# Shaping an antibody Fv against a Vibrio RelE/ParE family toxin

The starting design is an antibody Fv with no dependable modelled position on its target, a Vibrio type II toxin-antitoxin system toxin of the RelE/ParE family, or possibly one domain of it. Every structure and binding effect here is computed, not measured.

Target sequence: MGAEIVYTNTFVNNIDERIHHLSQWNESTDAIIERLDSLIARFEGVVSEHAFSCQLCNELSQLGIYTVRQYTYDDFRILYEVDEDTNTVYALLLLGTKQNIQKALVDYCLLNR

Starting design: VH: QVQLVQSGGGVVQPGRSLKLSCLASGYDITVYWMNWVKQRPGRGLEWIGRIFPDNGETHYNQDFKDRFTISRDKSKNTLYLQMNSLRPEDTAVYYCARLHRDELSDWGQGTLVTVSS VL: DIQMTQSPSTLSASVGDRVTITCKASENVGKFLSWYQQKPGKAPKLLIYGASSLQTGVPSRFSGSGSGTDFTLTISSLQPDDFATYYCGQLYDNVYTFGQGTKVEVK

Predicted complex (target, then binder):
Amino acid sequence: MGAEIVYTNTFVNNIDERIHHLSQWNESTDAIIERLDSLIARFEGVVSEHAFSCQLCNELSQLGIYTVRQYTYDDFRILYEVDEDTNTVYALLLLGTKQNIQKALVDYCLLNR
Amino acid sequence: QVQLVQSGGGVVQPGRSLKLSCLASGYDITVYWMNWVKQRPGRGLEWIGRIFPDNGETHYNQDFKDRFTISRDKSKNTLYLQMNSLRPEDTAVYYCARLHRDELSDWGQGTLVTVSS
Amino acid sequence: DIQMTQSPSTLSASVGDRVTITCKASENVGKFLSWYQQKPGKAPKLLIYGASSLQTGVPSRFSGSGSGTDFTLTISSLQPDDFATYYCGQLYDNVYTFGQGTKVEVK
């Protein structure tokens, strides 16, 4: 039975932030949305049945956090956690692969109250 | 049931190339990290590298990156190891393995490669 | 890369003995350490994942413990089938690393 996938408010805000950021680099909004749609579809296809197939987030594991995994596609990455008791995947953050992850982590901690 | 069946080994002369195959059944390789592991006779396990077949992302042990290439054919559910410029120290059994929960949970039977003049 | 150091390199034991093998990681790896068993001429077999969880089909005499940098594999009562080489392994920063192995031999 496939896992339920829950997108946090922060993740949803990250989508808008990525669209605004990338549109400043001469990529059309339609093309960006298509890339994000493809990312989400691929992510869901993997983690709904194979939530533990993706690697741990390297930056967080170096800080001693071993509960957050990452899925990388098309210069994006999705940070997520798995709640095995409820068979639920929580999509926490959406980042560019070159984005400042320290800033994103601080923002996540401030919002995760 | 997950099974990994390997082929492509043999005896080759130094300087030649060889391509090993690992056929997966019981699951779709595209959604798991797939690995290659080397074991010289009487020695320990040495990780070569891995690929995520969905997006083609690879990671390598630096000792192997120059001469060994990991690839896949998604339509054949098959993992490959291309070994170039073979040397006598490449004589070993080569295993493919599936990564699940950050562990090498499923292993192929191993393929012997012998490099001798 | 993380270095994984196993102790001892070779261990002589008799059937019925309690056997303890240790693995030390050069950096904190949380609970993400695995133990593998390998018999001559065979592929390695996953025994323990997540430091302490038994893989399906592994006898309950095997147990794992530890977190962070120090990990232990224990065989509570060694059986004839347990004479083999044991490896710890873990994934860190996109690189998989094995310990050097511990051979468990007949005393």

Binder residues are marked VH or VL and numbered sequentially along each chain. The starting design is the first running best.

## Variant 1

Q: Briefly: VH Y32L + VH R101S and predicted binding?

A: The pair impairs it. The replacements remove an aromatic ring from CDR-H1 and a positive charge from CDR-H3. Neither design settles convincingly on the target, so contacts cannot explain the decline.

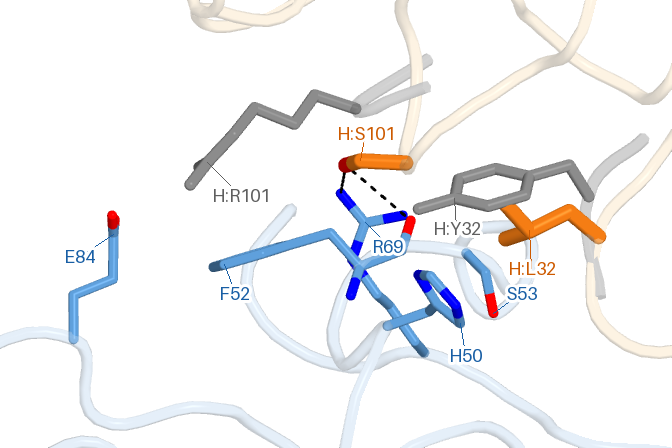
VH Y32L + VH R101S near target H50, F52, S53, R69 and E84, with old side chains gray, new ones orange and target residues blue. Dashes in these pictures mark polar contacts in a single prediction; the text goes by what most predictions agree on, which may be fewer bonds.

## Variant 2

Q: What is the expected binding outcome of VH L99Q + VH R101S + VL D93G?

A: Probably greatly improved binding, making this the running best. A well-defined pose appears. In CDR-H3, VH S101 forms a backbone-to-backbone hydrogen bond with target S53 and another hydrogen bond with target R69, while VH Q99 grazes target S53 and Q55. In CDR-L3, the VL G93 backbone bonds to target Q55 and N58.

Small residues may let the loops approach closely, and serine avoids putting a positive charge beside target R69. No single replacement can claim the gain, however, and VH R101S was also part of variant 1.

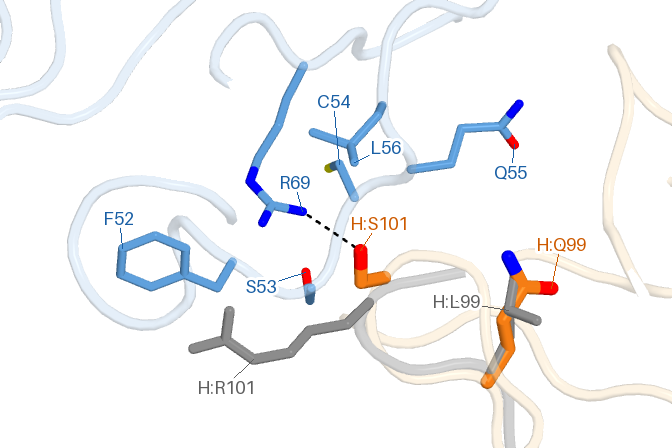
VH R101S + VH L99Q near target S53, Q55 and R69, with the old binder laid onto the new pose.

## Variant 3

Q: Would you kindly say whether VH R50Q + VL G30F + VL G93N is predicted to improve on the running best?

A: No, it is a large step backward, and the pose becomes uncertain. Previously, VH R50 in CDR-H2 hydrogen-bonded to target Q55, VL G30 in CDR-L1 brushed target S61, and the VL G93 backbone bonded to target Q55 and N58. Shortening the arginine or enlarging either glycine could be responsible.

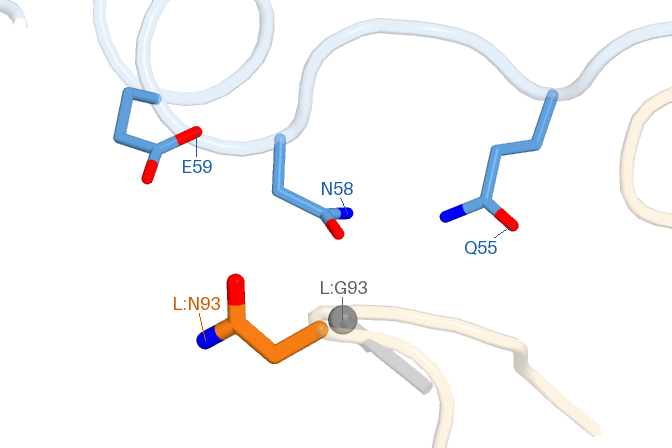
VL G93N near target Q55, N58 and E59, with the variant laid onto the earlier pose.

## Variant 4

Q: Briefly: VL G30A and modelled binding?

A: It impairs it. Glycine only skims target S61, and alanine adds faint contacts with target Q62 and Y66. Elsewhere, VH H100 loses its packing against target F52. CDR-L1 may prefer glycine's backbone freedom, though the contacts do not establish that.

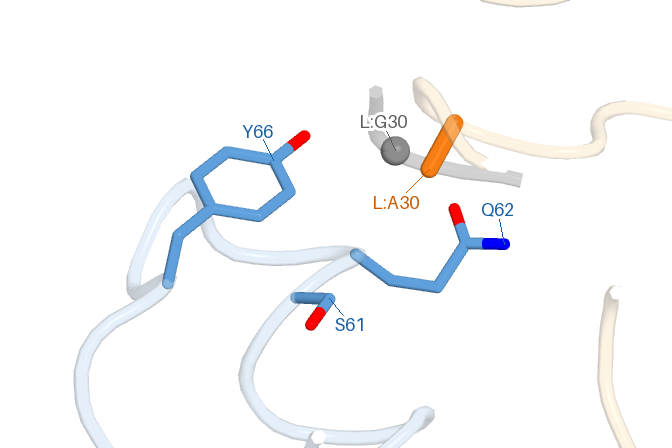
VL G30A beside target S61, Q62 and Y66.

## Variant 5

Q: What binding outcome is expected from VL Y92W?

A: Probably unchanged binding, so tyrosine stays. Both rings rest against the helical target residues N58 and Q62, but only tyrosine hydrogen-bonds to Q62. That bond seems dispensable when an aromatic ring preserves the packing.

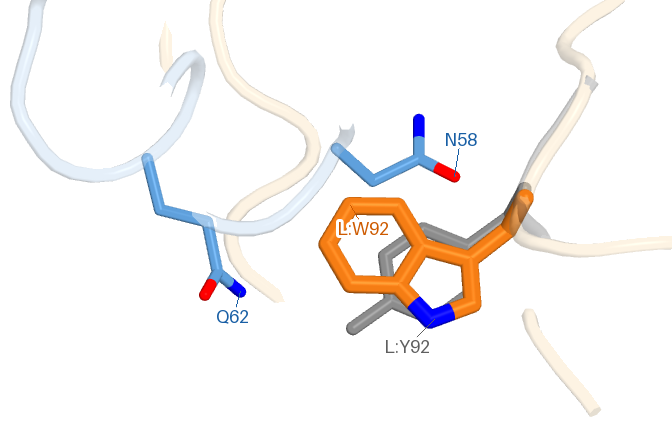
VL Y92W beside target N58 and Q62.

## Variant 6

Q: Is VH S101V + VL F32M predicted to be an improvement on the running best?

A: No, a major step backward. Valine loses serine's hydrogen bonds to target S53 and R69 and makes only glancing contacts. In CDR-L1, methionine keeps phenylalanine's contact with target L56 but drops S61. VH H100 and VH D102 also lose packing against target F52 and Q55, respectively.

New hydrogen bonds from VL N28 to target Q62 and VL K31 to target Y66 do not compensate. A branched, nonpolar side chain plausibly suits VH 101 poorly, but methionine may share the blame.

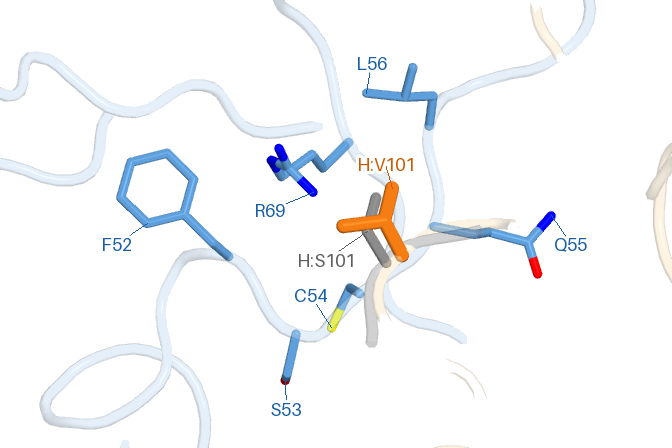
VH S101V beside the target's F52 to L56 loop and R69.

## Variant 7

Q: Briefly: VH R50S and computed binding?

A: It impairs it severely, leaving no reliable pose. Serine is probably too short to reproduce arginine's hydrogen bond to target Q55. This lone replacement shows that VH R50 matters, and suggests that losing it contributed to the result of variant 3.

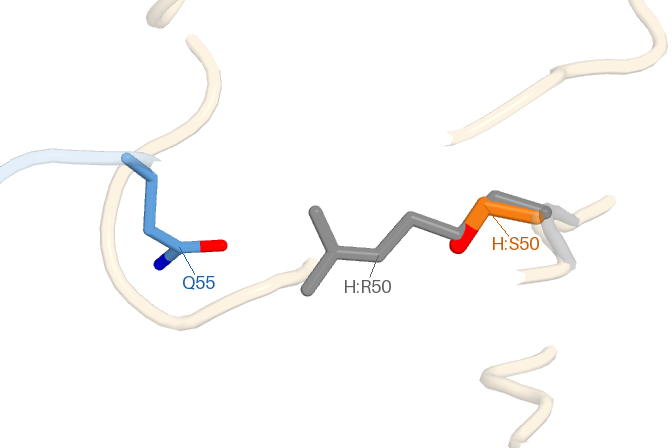
VH R50S near target Q55, with the variant laid onto the earlier pose.

## Variant 8

Q: What is the expected binding outcome of VL F32L?

A: Probably improved binding, and leucine joins the running best. It retains phenylalanine's contacts with target L56 and S61 and adds Y66. VL N28 gains a hydrogen bond to the target Q62 backbone, and the VL K31 backbone gains one to target Y66.

A compact hydrophobic side chain may seat CDR-L1 more snugly, although those two bonds also appeared in variant 6 and guarantee nothing. VH H100 again leaves target F52, so that contact looks expendable.

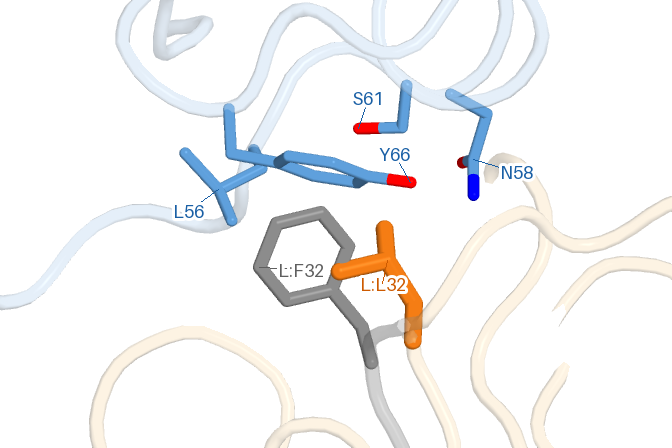
VL F32L among target L56, N58, S61 and Y66.

## Variant 9

Q: Could you tell me whether VH W33M + VH D54K is predicted to surpass the running best?

A: No, it falls far behind, and its placement becomes unclear. VH W33 in CDR-H1 only grazed target Q55, whereas VH D54 in CDR-H2 made a salt bridge and a backbone hydrogen bond with target R42. Lysine may repel that arginine, but the tryptophan could also have been supporting the antibody's loops.

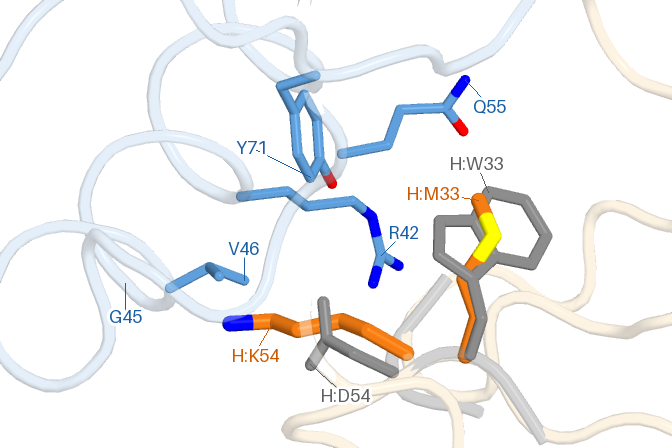
VH D54K + VH W33M near target R42, V46, Q55 and Y71, with the variant laid onto the earlier pose.

## Variant 10

Q: Briefly: VH D28R and predicted binding?

A: No appreciable effect, so aspartate stays. It brushes target H50, while arginine finds no lasting partner. This CDR-H1 position seems too peripheral for a charge reversal to matter.

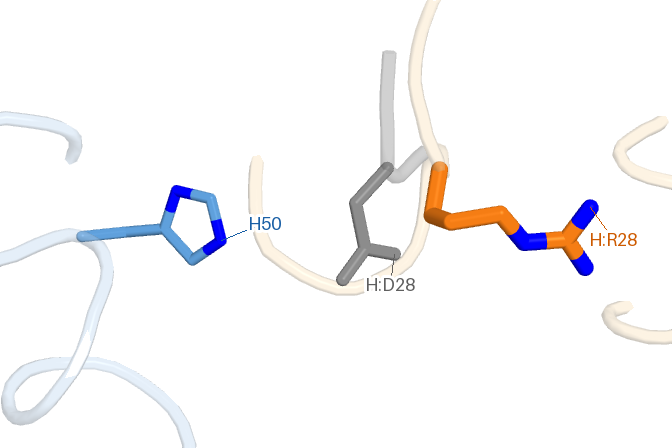
VH D28R near target H50.

## Variant 11

Q: What is expected of binding with VH Y32R?

A: Probably diminished binding. Both side chains lie against target S53, but with arginine VH V31 loses contact with target V46, and VL L32 with target Y66. The tyrosine ring may help hold the surrounding interface in place.

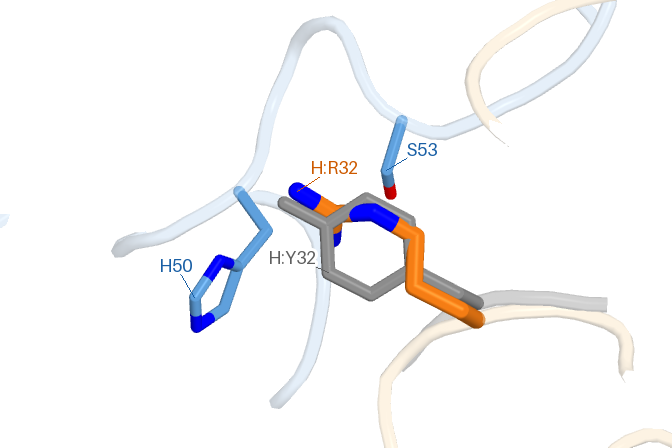
VH Y32R beside target H50 and S53.

## Variant 12

Q: Would you kindly say whether VH S101T + VL G30N + VL Y92L is a predicted improvement on the running best?

A: No, a large step backward, with a shifted pose. Threonine leans on target F52 in place of serine's bonds to S53 and R69. VL N30 presses against target Y66, which glycine only skimmed, and VL L92 trades target N58 and Q62 for Y66.

VH Y32 and VH D54 gain hydrogen bonds to target H50 and Y71, but those from VH R50 to target Q55 and VH D54 to target R42 disappear. Threonine branches like valine, which hints at crowding at VH 101, though any of the three replacements could cause the shift.

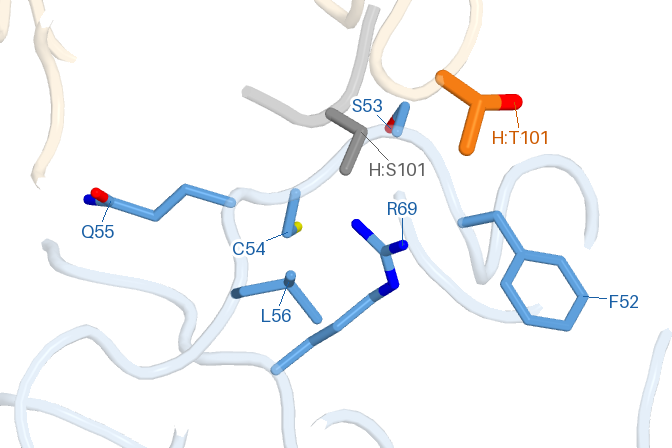
VH S101T beside the target's F52 to L56 loop and R69.

## Variant 13

Q: Briefly: VH D102E and modelled binding?

A: It impairs it. Both acids in CDR-H3 nestle against target Q55 and L56 and hydrogen-bond to the L56 backbone. The contacts leave the loss unexplained, though glutamate's extra flexibility might carry a cost.

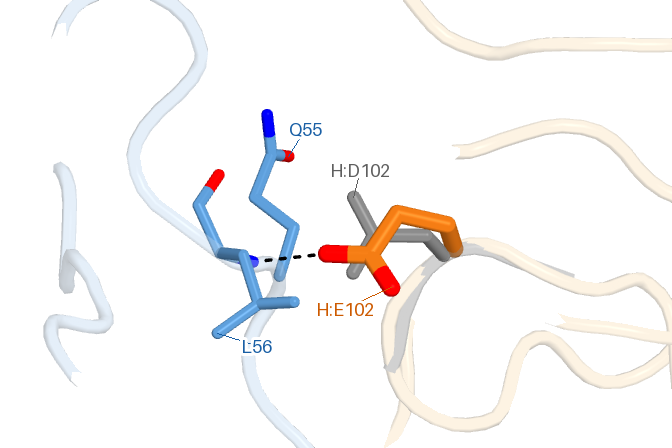
VH D102E beside target Q55 and L56.

## Variant 14

Q: What is the expected binding outcome of VH Q99H?

A: Probably diminished binding. Glutamine lightly touches target S53 and Q55, histidine reaches only S53, and VL L32 loses target Y66. The rigid ring may subtly disturb how CDR-H3 and its neighbours sit.

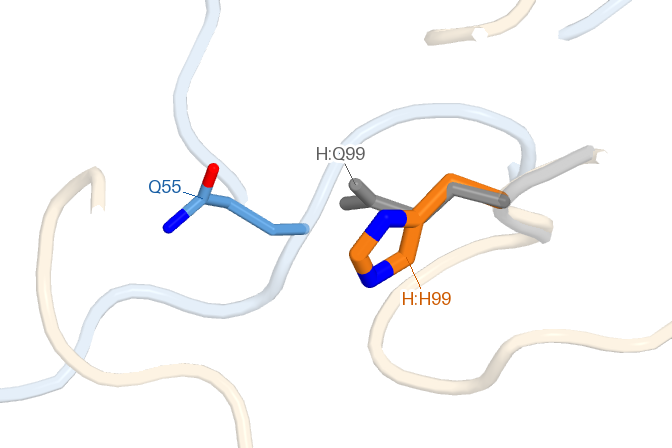
VH Q99H near target Q55.

## Variant 15

Q: May I ask whether VH D54Q + VH N55H is predicted to improve on the running best?

A: Yes, an improvement, and both are carried forward. Glutamine gives up aspartate's salt bridge with target R42, but lies against that residue and hydrogen-bonds to its backbone and to target Y71. Histidine keeps asparagine's packing with target R42 and Y73 while losing its bond to Y71. VH E57 also comes to rest on target Y73.

The pair may fit this arginine and tyrosine surface more closely. Their separate contributions are unknown, but the salt bridge is evidently not essential.

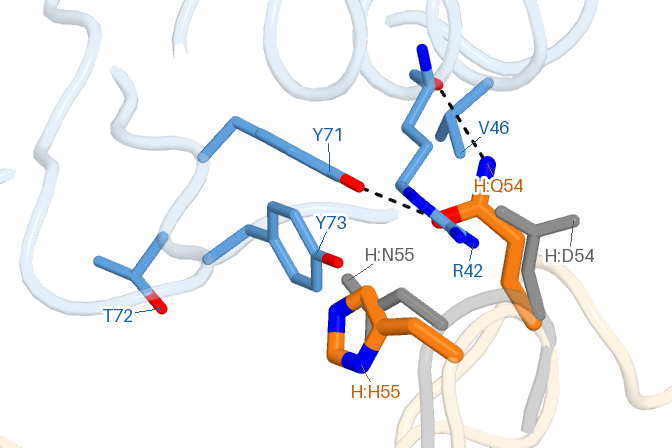
VH N55H + VH D54Q beside target R42, V46, Y71, T72 and Y73.

## Variant 16

Q: Briefly: VH Q54D + VH H55N + VH S101R and computed binding?

A: They impair it greatly, and the pose shifts. VH D54 recovers the salt bridge with target R42, while VH N55 leaves target R42 and Y73 for the T72 backbone. VH R101 exchanges serine's bonds to target S53 and R69 for contact with F52 and a salt bridge with E84. VH F52 loses target V46, and VH E57 loses target Y73 and D74.

The first two replacements merely restore the design from variant 8, which held its pose, so the bulky arginine is the likely cause of the shift.

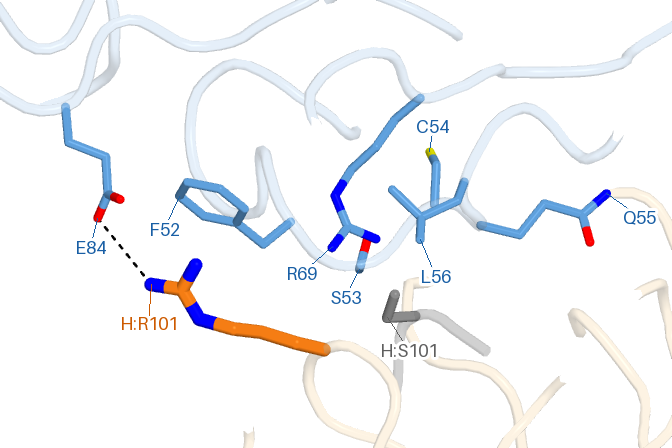
VH S101R near target F52, S53, R69 and E84.

## Variant 17

Q: What binding outcome is expected from VL K31I?

A: Probably much diminished binding, in a different pose. Lysine lies along target Y66 and hydrogen-bonds to it through the backbone, whereas isoleucine ends up grazing target R42. Branching close to the backbone may upset the CDR-L1 shape that meets Y66.

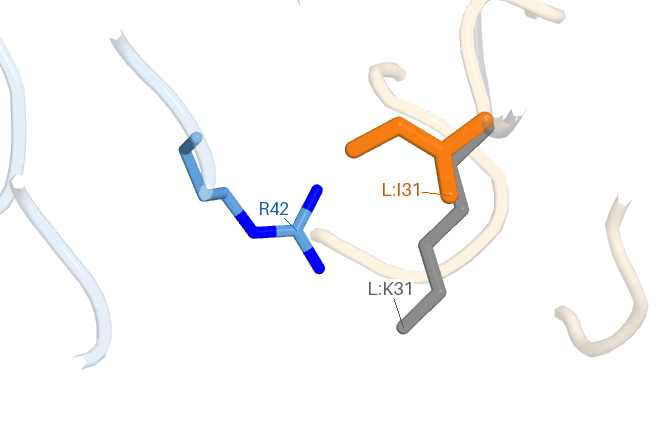
VL K31I near target R42, with the old binder laid onto the new pose.

## Variant 18

Q: Would you kindly say whether VL G93N is predicted to be an improvement on the running best?

A: No, roughly equal, so glycine stays. Asparagine keeps the backbone hydrogen bond to target N58 but loses the one to Q55, and VH E57 parts from target Y73 and D74. This tolerance suggests that the other replacements drove the decline in variant 3.

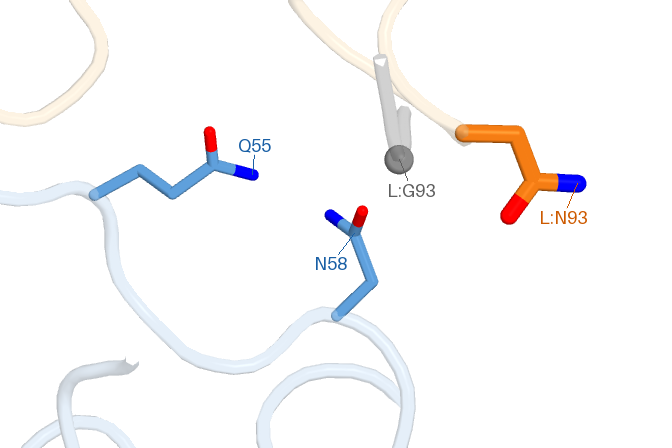
VL G93N beside target Q55 and N58.

## The final design

Variant 15 is the overall best, with a confident modelled interface and far better predicted binding than the start. It carries VH D54Q + VH N55H + VH L99Q + VH R101S + VL F32L + VL D93G.

Final design: VH: QVQLVQSGGGVVQPGRSLKLSCLASGYDITVYWMNWVKQRPGRGLEWIGRIFPQHGETHYNQDFKDRFTISRDKSKNTLYLQMNSLRPEDTAVYYCARQHSDELSDWGQGTLVTVSS VL: DIQMTQSPSTLSASVGDRVTITCKASENVGKLLSWYQQKPGKAPKLLIYGASSLQTGVPSRFSGSGSGTDFTLTISSLQPDDFATYYCGQLYGNVYTFGQGTKVEVK

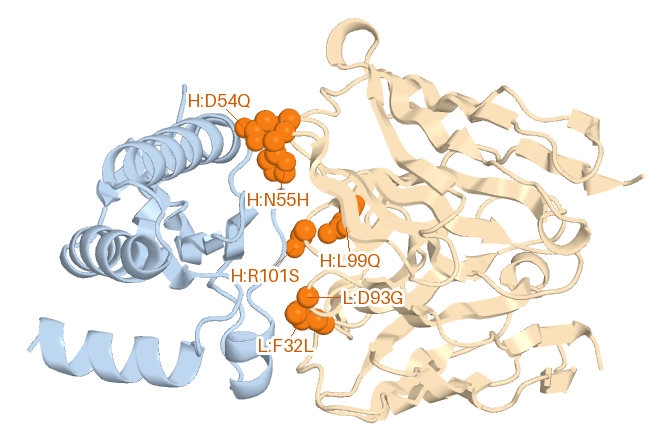
The whole final complex, with the target pale blue, the binder pale orange and side chains that differ from the start as orange spheres.

## What this target wants

The predictions favor hydrogen bonding around the target's S53 to L56 loop. That means a small, unbranched serine at VH 101 for target S53 and R69, a long arginine at VH 50 for target Q55, and a short aspartate at VH 102 for the target L56 backbone. Tyrosine at VH 32 and glutamine at VH 99 appear to support this centre.

On one flank, they favor the polar pair VH Q54 and VH H55 against target R42, Y71 and Y73, with VH V31 and VH F52 covering target V46. On the other, they favor a compact hydrophobic leucine at VL 32 against target L56, S61 and Y66, alongside VL K31 and VL G30. Near target N58, VL 92 accepts tyrosine or tryptophan, and VL 93 glycine or asparagine.

They argue against shortening VH R50, lengthening VH D102, enlarging VL G30 or putting isoleucine at VL 31. Bulky or branched residues at VH 101 and lysine at VH 54 also look unfavorable, though these appear only alongside other replacements.